Interviewer: The target is an AraC family ligand binding domain-containing protein from Pseudomonadota.

Target sequence: MRNVRIDDIDHVTRAVIAIGTDYPPGHLLPMHSHRRAQLLCGATGVMHVFTQQGNWVVPPQHAVWLPPQMPHAVRMVGVTTRSLYLEPGALPAERPQVCQVVSVTPLMRQLLMAAADMPLE

Starting nanobody: QVQLQESGGGLVQAGGSLRLSCAASGSISSFTTVGWYRQAPGKQRELLASISQDGDAWYADSVKDRFTISRDNAKNTVYLQINSLKPEDTAVYYCNSFQERSVTTADFYWGQGTQVTVSS

In silico complex, binder last:
Amino acid sequence: MRNVRIDDIDHVTRAVIAIGTDYPPGHLLPMHSHRRAQLLCGATGVMHVFTQQGNWVVPPQHAVWLPPQMPHAVRMVGVTTRSLYLEPGALPAERPQVCQVVSVTPLMRQLLMAAADMPLE
Amino acid sequence: QVQLQESGGGLVQAGGSLRLSCAASGSISSFTTVGWYRQAPGKQRELLASISQDGDAWYADSVKDRFTISRDNAKNTVYLQINSLKPEDTAVYYCNSFQERSVTTADFYWGQGTQVTVSS
């Protein structure tokens, strides 16, 4: 899906939803939360992610893991996002319980980009 | 330094309404985002609504048809109108200010909370 809000399609029964969104430079995505965990990656640009657990600078090739219901805000510096939104019940037991930055391989990045263009069921 | 003071809580019967206020003082930035949270006994604090300095609002699904957040920048005050109250809305309601200090860092400031009790 492209340029849609997770709140508008969160009702879909799919365990994983992929969303890509284009943001203008300097855009602040204000503080919000959602029931699905999120893997937030920038295909372009840099994101500054703010949470009660910490603040992260997320360049291209990296993503931030956001646990279910984690309140967060994001300052976008010329960013096109590629996010996965995951049902809490579908998460593996070993999933991170806290926010953390992870590296994204070139293959994973291409899969995120392709997944965001996929239609919902 | 930002200081937040909530007010407007109290005892109300189910179906009633209250308007909560979060008054800010100190070094207030025009870039401040304010959120309303609540915490019921034995539960984790949850984000209910937020509003940016530009007036863009967000609502959690559990409250979006009953609660309205607004701000009055001239008074440095953010309001939460809470309508059609149910006993499960009983909680301490907190406001929180998110204030960026730099491109990479931000501070979070909490108020002391205001008690909302909804009787059946």

Designer: All structures and binding outcomes here are computational predictions, and none has been measured.

Interviewer: What happens with Thr33→Ser, Ser50→Asp and Phe108→Leu in the nanobody?

Designer: That variant is a much poorer predicted binder. In the starting nanobody, Thr33 in CDR1 grazes the target, Ser50 in CDR2 hydrogen-bonds to the backbone of target Met31, and Phe108 in CDR3 rests against target Met31, Phe50, Thr51 and Gln52. The variant has no reliable pose. Aspartate may bury a charge, but the changes cannot be separated.

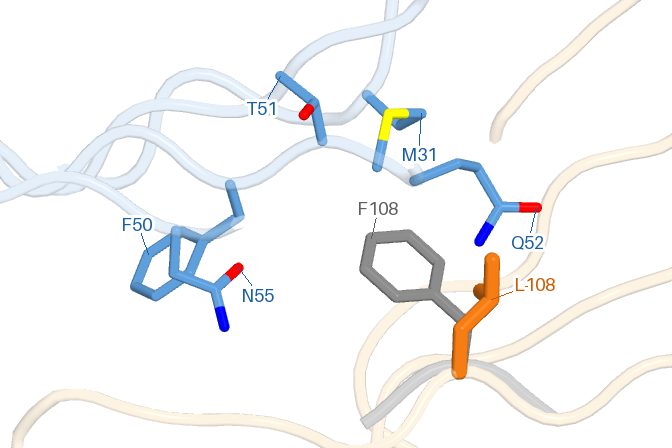
Phe108→Leu overlaid on the starting pose, with the old side chain gray, the new one orange, and target residues including Met31, Phe50 and Gln52 blue. Each close-up shows one of several predicted models, with close polar atoms joined by dashes; the text follows the consensus of the predictions, so the two can differ.

Interviewer: What about Phe98→Tyr with Phe108→Tyr?

Designer: The pair is expected to reduce affinity sharply. Both original CDR3 rings lie against target Met31 and Phe50. Added hydroxyls may suit that greasy patch badly, though the variant cannot be placed with confidence.

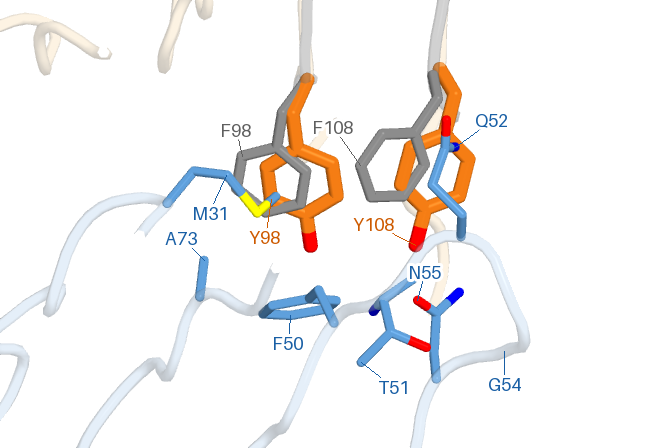
Phe98→Tyr and Phe108→Tyr overlaid near target Met31, Phe50 and Gln52.

Interviewer: And Thr105→Ser, Ala106→Gln and Phe108→Leu?

Designer: This is a poorer predicted binder, so the starting sequence remains the working design. Binder Thr105 only brushes the target, while Ala106 sits against target Phe50 and hydrogen-bonds through its backbone to target Asn55. Glutamine might crowd that spot, but there is no dependable pose to check.

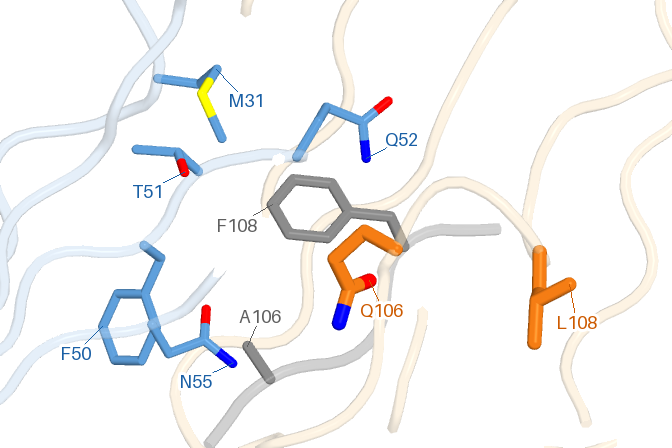
Ala106→Gln and Phe108→Leu overlaid near target Phe50, Gln52 and Asn55.

Interviewer: What does Ser52→Leu do?

Designer: It is expected to enhance affinity, and it joins the working design. Serine at this CDR2 position scarcely reaches target Pro30, whereas leucine nestles against both Leu28 and Pro30. Covering those nonpolar side chains probably explains the gain.

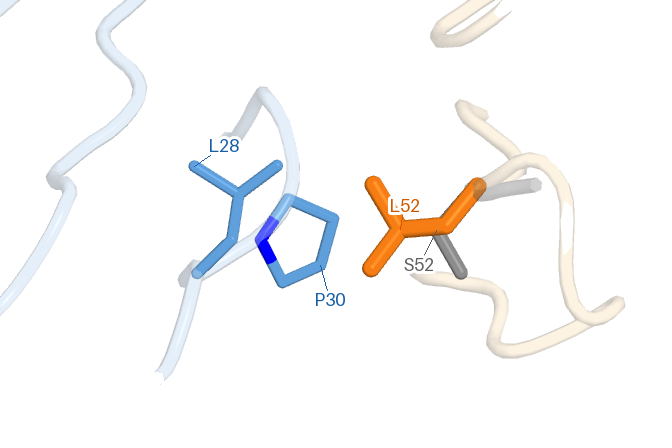
Ser52→Leu beside target Leu28 and Pro30.

Interviewer: How about Thr33→Ile with Asp56→Glu?

Designer: Together they give a better predicted binder, and both are kept. Isoleucine turns threonine's glancing contact with target Leu28 into real packing, plausibly extending the hydrophobic patch. In CDR2, Asp56 has no steady contact, while the longer glutamate skims target His27, Leu28 and Pro30. Either change could contribute.

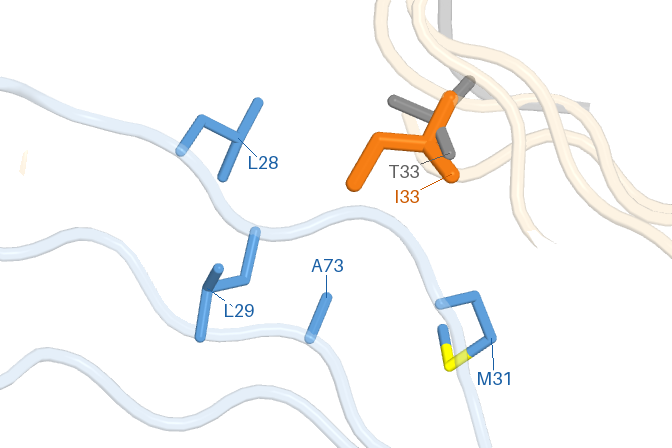
Thr33→Ile near target Leu28, Met31 and Ala73.

Interviewer: And Phe98→Met with Thr104→His?

Designer: Predicted affinity is about the same, so neither is kept. Methionine retains contact with target Phe50 and adds Met31, while histidine retains target Val57 and adds His48. Binder Phe108 also picks up target Phe50. The contacts don't explain why this extra packing brings no benefit.

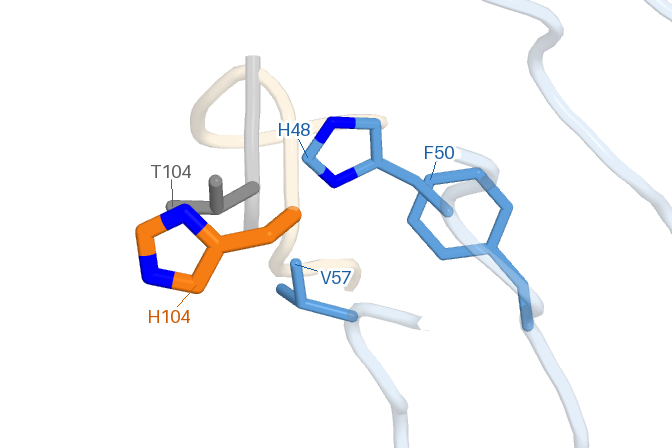
Thr104→His near target His48, Phe50 and Val57.

Interviewer: What comes of Trp58→Tyr?

Designer: It is expected to reduce affinity. This CDR2 tryptophan hydrogen-bonds to target Asp7 and lies against His32 and Ser33. Tyrosine instead leans on target Pro30 and His32 and bonds to the Ser33 backbone, apparently a poor trade for the larger ring and its link to Asp7.

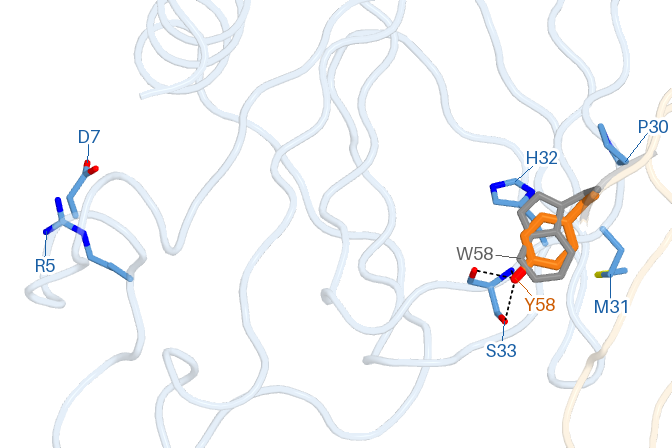
Trp58→Tyr among target Asp7, Pro30, His32 and Ser33.

Interviewer: How do Leu52→Trp, Phe98→Val and Thr104→Tyr fare?

Designer: They make a far poorer predicted binder. Tryptophan adds packing and a backbone hydrogen bond at target Leu29, and tyrosine stays on target Val57, but valine hardly reaches target Phe50. Elsewhere, binder Ile33 loses target Leu28, and binder Trp58 loses target Asp7 and Ser33. More bulk in one place and less in another may shift the whole nanobody.

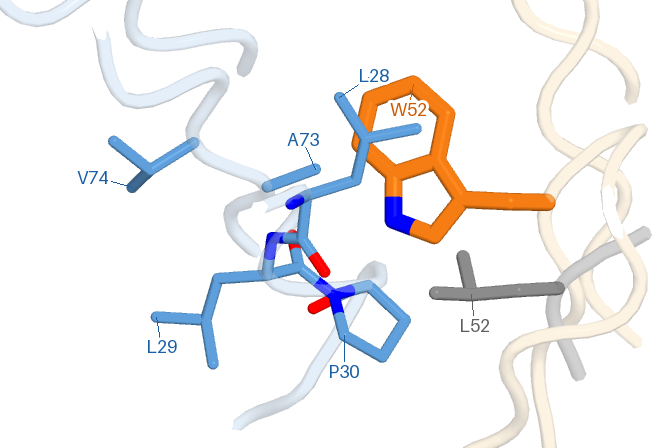
Leu52→Trp beside target Leu28, Leu29 and Pro30.

Interviewer: What about Phe108→Lys alone?

Designer: That is expected to reduce affinity greatly. The working design's phenylalanine contacts target Met31 and Gln52, and the lysine variant has no trustworthy placement. A charged group is probably costly at this packed site.

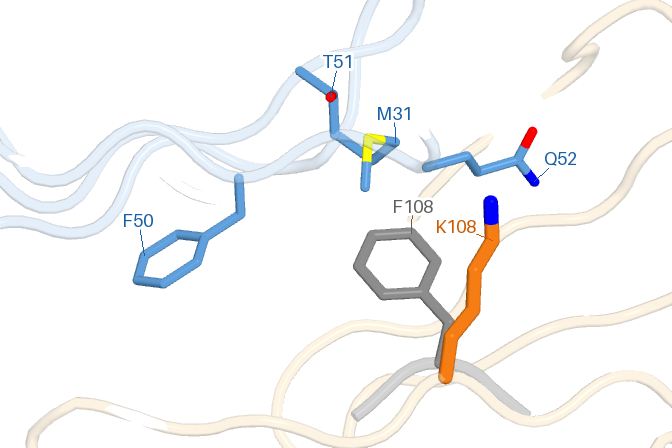
Phe108→Lys overlaid near target Met31, Phe50 and Gln52.

Interviewer: And Leu52→Met?

Designer: The result is a poorer predicted binder. Both side chains meet target Leu28 and Pro30, so the contacts don't explain it. Methionine's greater flexibility may make it costlier to hold still.

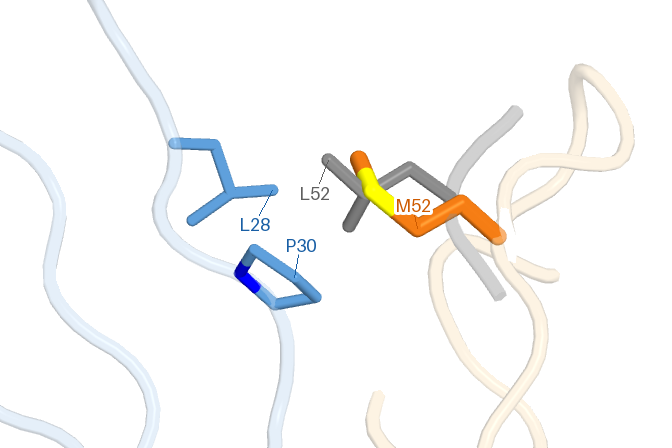
Leu52→Met beside target Leu28 and Pro30.

Interviewer: At the same position, what does Leu52→Tyr do?

Designer: It gives a much poorer predicted binder, with no convincing pose. A large ring with a polar tip may not fit where leucine meets target Leu28 and Pro30.

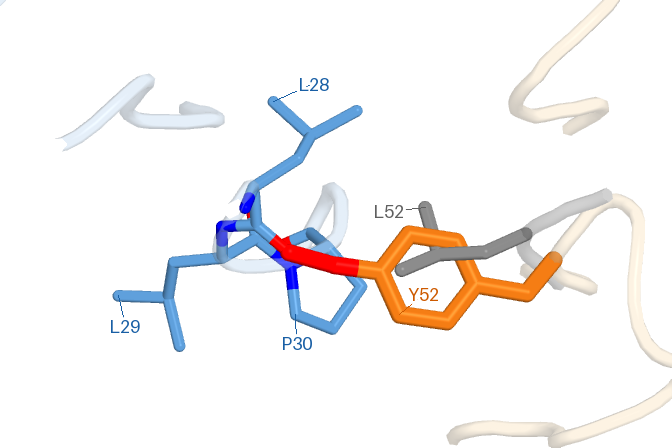
Leu52→Tyr overlaid near target Leu28, Leu29 and Pro30.

Interviewer: What happens with Leu52→Ile, Val103→Tyr and Phe108→Leu?

Designer: This variant is a better predicted binder and becomes the working design. Isoleucine still covers target Leu28 and Pro30. Tyrosine, like valine, lies against target His48 and bonds to it through its own backbone. Leu108 keeps target Gln52 but gives up Met31, while binder Ile33 gains target Phe50 and Ala73. That repacking may help, though no single change can take the credit. Phe108→Leu also appears in two poorer variants, so its companions seem to matter.

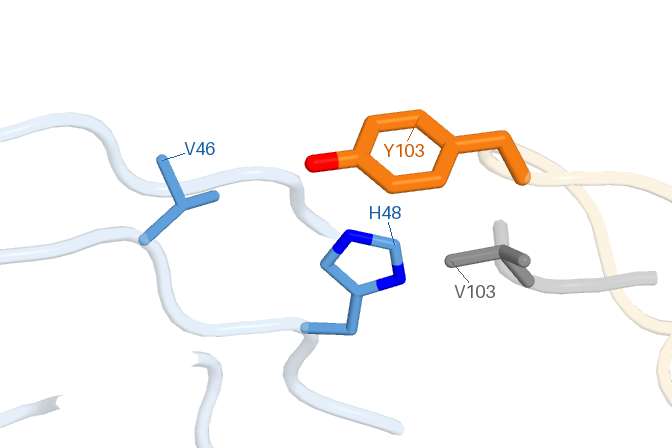
Val103→Tyr near target Val46 and His48.

Interviewer: From there, what about Ser50→Thr, Phe98→Tyr and Tyr103→Arg?

Designer: They are expected to reduce affinity steeply. The original residues supply the hydrogen bond to target Met31, packing against target Met31, Phe50 and Thr51, and contact with target His48, respectively. The new pose is uncertain, but this is another large loss involving tyrosine at binder position 98, which suggests its hydroxyl is unwelcome.

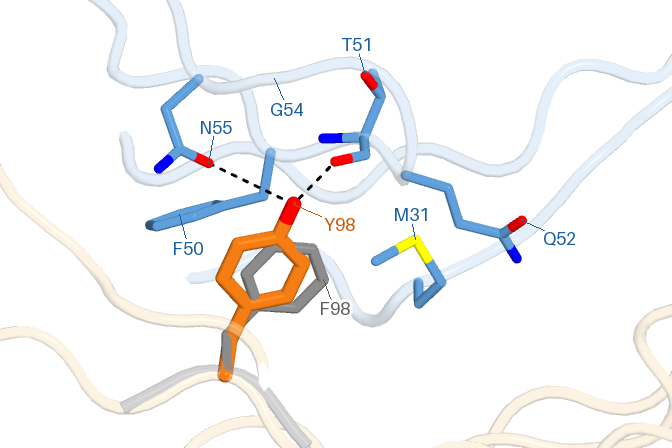
Phe98→Tyr near target Met31, Phe50 and Thr51.

Interviewer: And Ile33→Phe?

Designer: That makes a far poorer predicted binder. Isoleucine now fits among target Leu28, Met31, Phe50 and Ala73. A rigid ring probably overfills that space, although the variant's contacts cannot be assigned reliably.

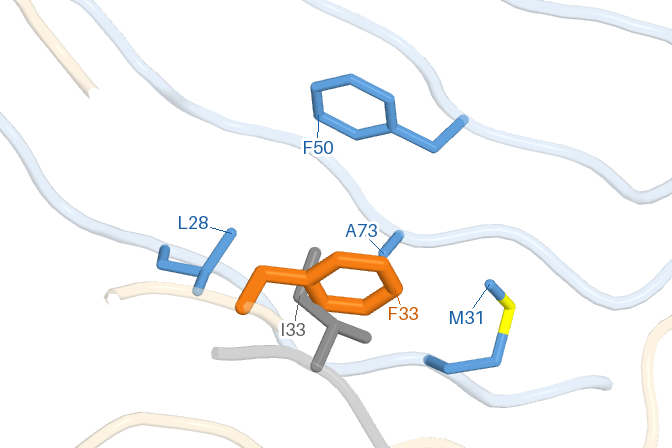
Ile33→Phe among target Leu28, Met31, Phe50 and Ala73.

Interviewer: How does Ser50→His with Ile52→Leu fare?

Designer: It is expected to reduce affinity severely, and no clear pose emerges. Leucine sits well against target Leu28 and Pro30 in earlier working designs, so suspicion falls on histidine, which may be too bulky for serine's place by the target Met31 backbone.

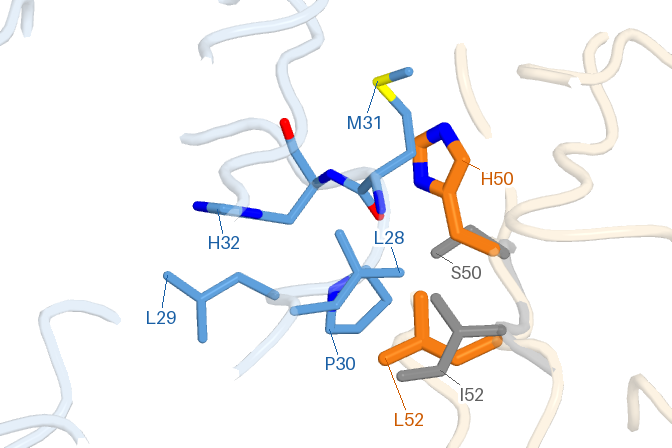
Ser50→His and Ile52→Leu overlaid near target Leu28, Pro30 and Met31.

Interviewer: What does Leu108→Gln do?

Designer: It yields a much poorer predicted binder, without a credible pose. Leucine's partner, target Gln52, is polar, yet both glutamine and lysine fare badly here. This position seems to need nonpolar packing.

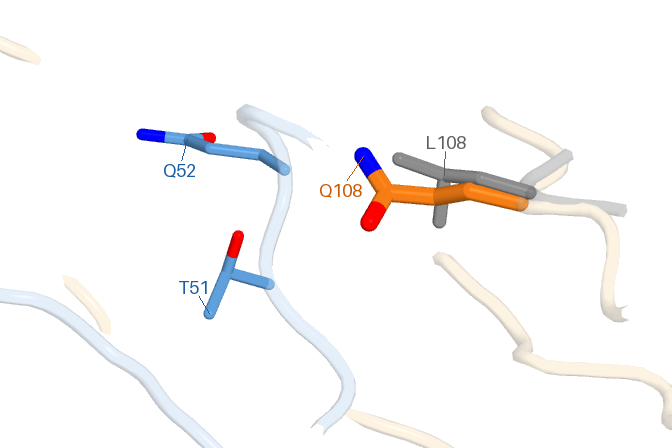
Leu108→Gln overlaid near target Thr51 and Gln52.

Interviewer: And Ser50→Ala with Tyr103→Phe?

Designer: The pair is expected to reduce affinity substantially, and its placement is unresolved. Each change removes a hydroxyl. Phenylalanine could still make the backbone bond to target His48, but alanine cannot replace a side-chain bond to target Met31, making it the likelier cause.

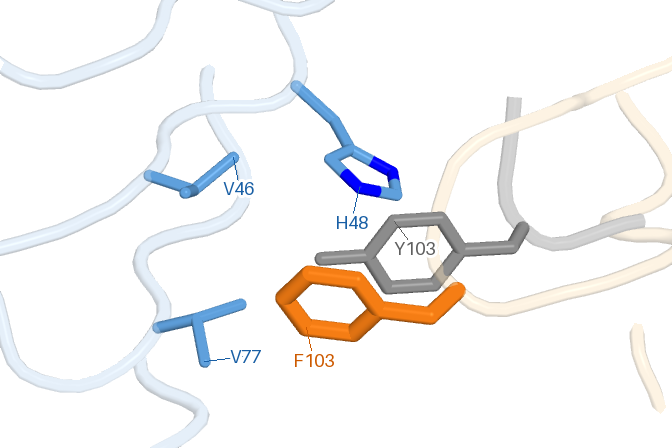
Tyr103→Phe near target Val46, His48 and Val77.

Interviewer: Which design comes out best overall?

Designer: The working design carrying Thr33→Ile, Ser52→Ile, Asp56→Glu, Val103→Tyr and Phe108→Leu. It is a far better predicted binder than the start, with moderate confidence in its modelled interface.

Final sequence: QVQLQESGGGLVQAGGSLRLSCAASGSISSFTIVGWYRQAPGKQRELLASIIQDGEAWYADSVKDRFTISRDNAKNTVYLQINSLKPEDTAVYYCNSFQERSYTTADLYWGQGTQVTVSS

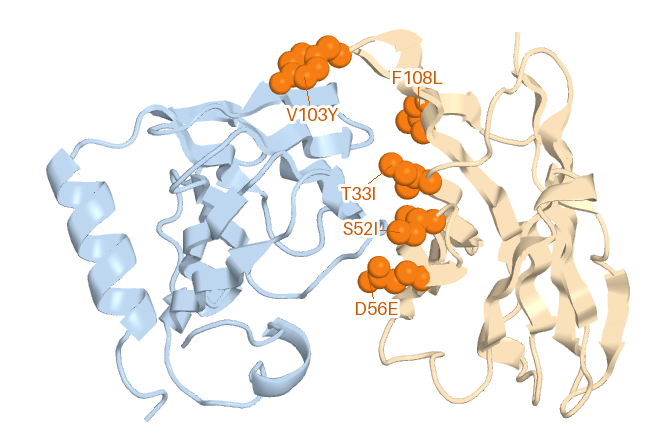
The whole final complex, with the target pale blue, the binder pale orange and side chains that differ from the start as orange spheres.

Interviewer: So what does this target want from a binder?

Designer: The predictions favor branched, nonpolar side chains over target Leu28 and Pro30: isoleucine at binder position 33, and isoleucine or leucine at 52. Binder Phe98 covers target Met31 and Phe50, framework Leu47 meets target Met31, His32 and Pro71, and position 108 suits leucine or phenylalanine against target Gln52.

Polar contacts surround that packing. The small binder Ser50 bonds to the target Met31 backbone, and Trp58 to target Asp7. Binder Glu100, never varied, forms a salt bridge with target Arg75, while the backbones of Tyr103 and Ala106 bond to target His48 and Asn55.

In the binder, the predictions argue against aromatic rings at 33 or 52, methionine at 52, tyrosine at 58, and lysine or glutamine at 108. Replacing Ser50 or putting tyrosine at 98 also looks risky, though those changes appear only alongside others.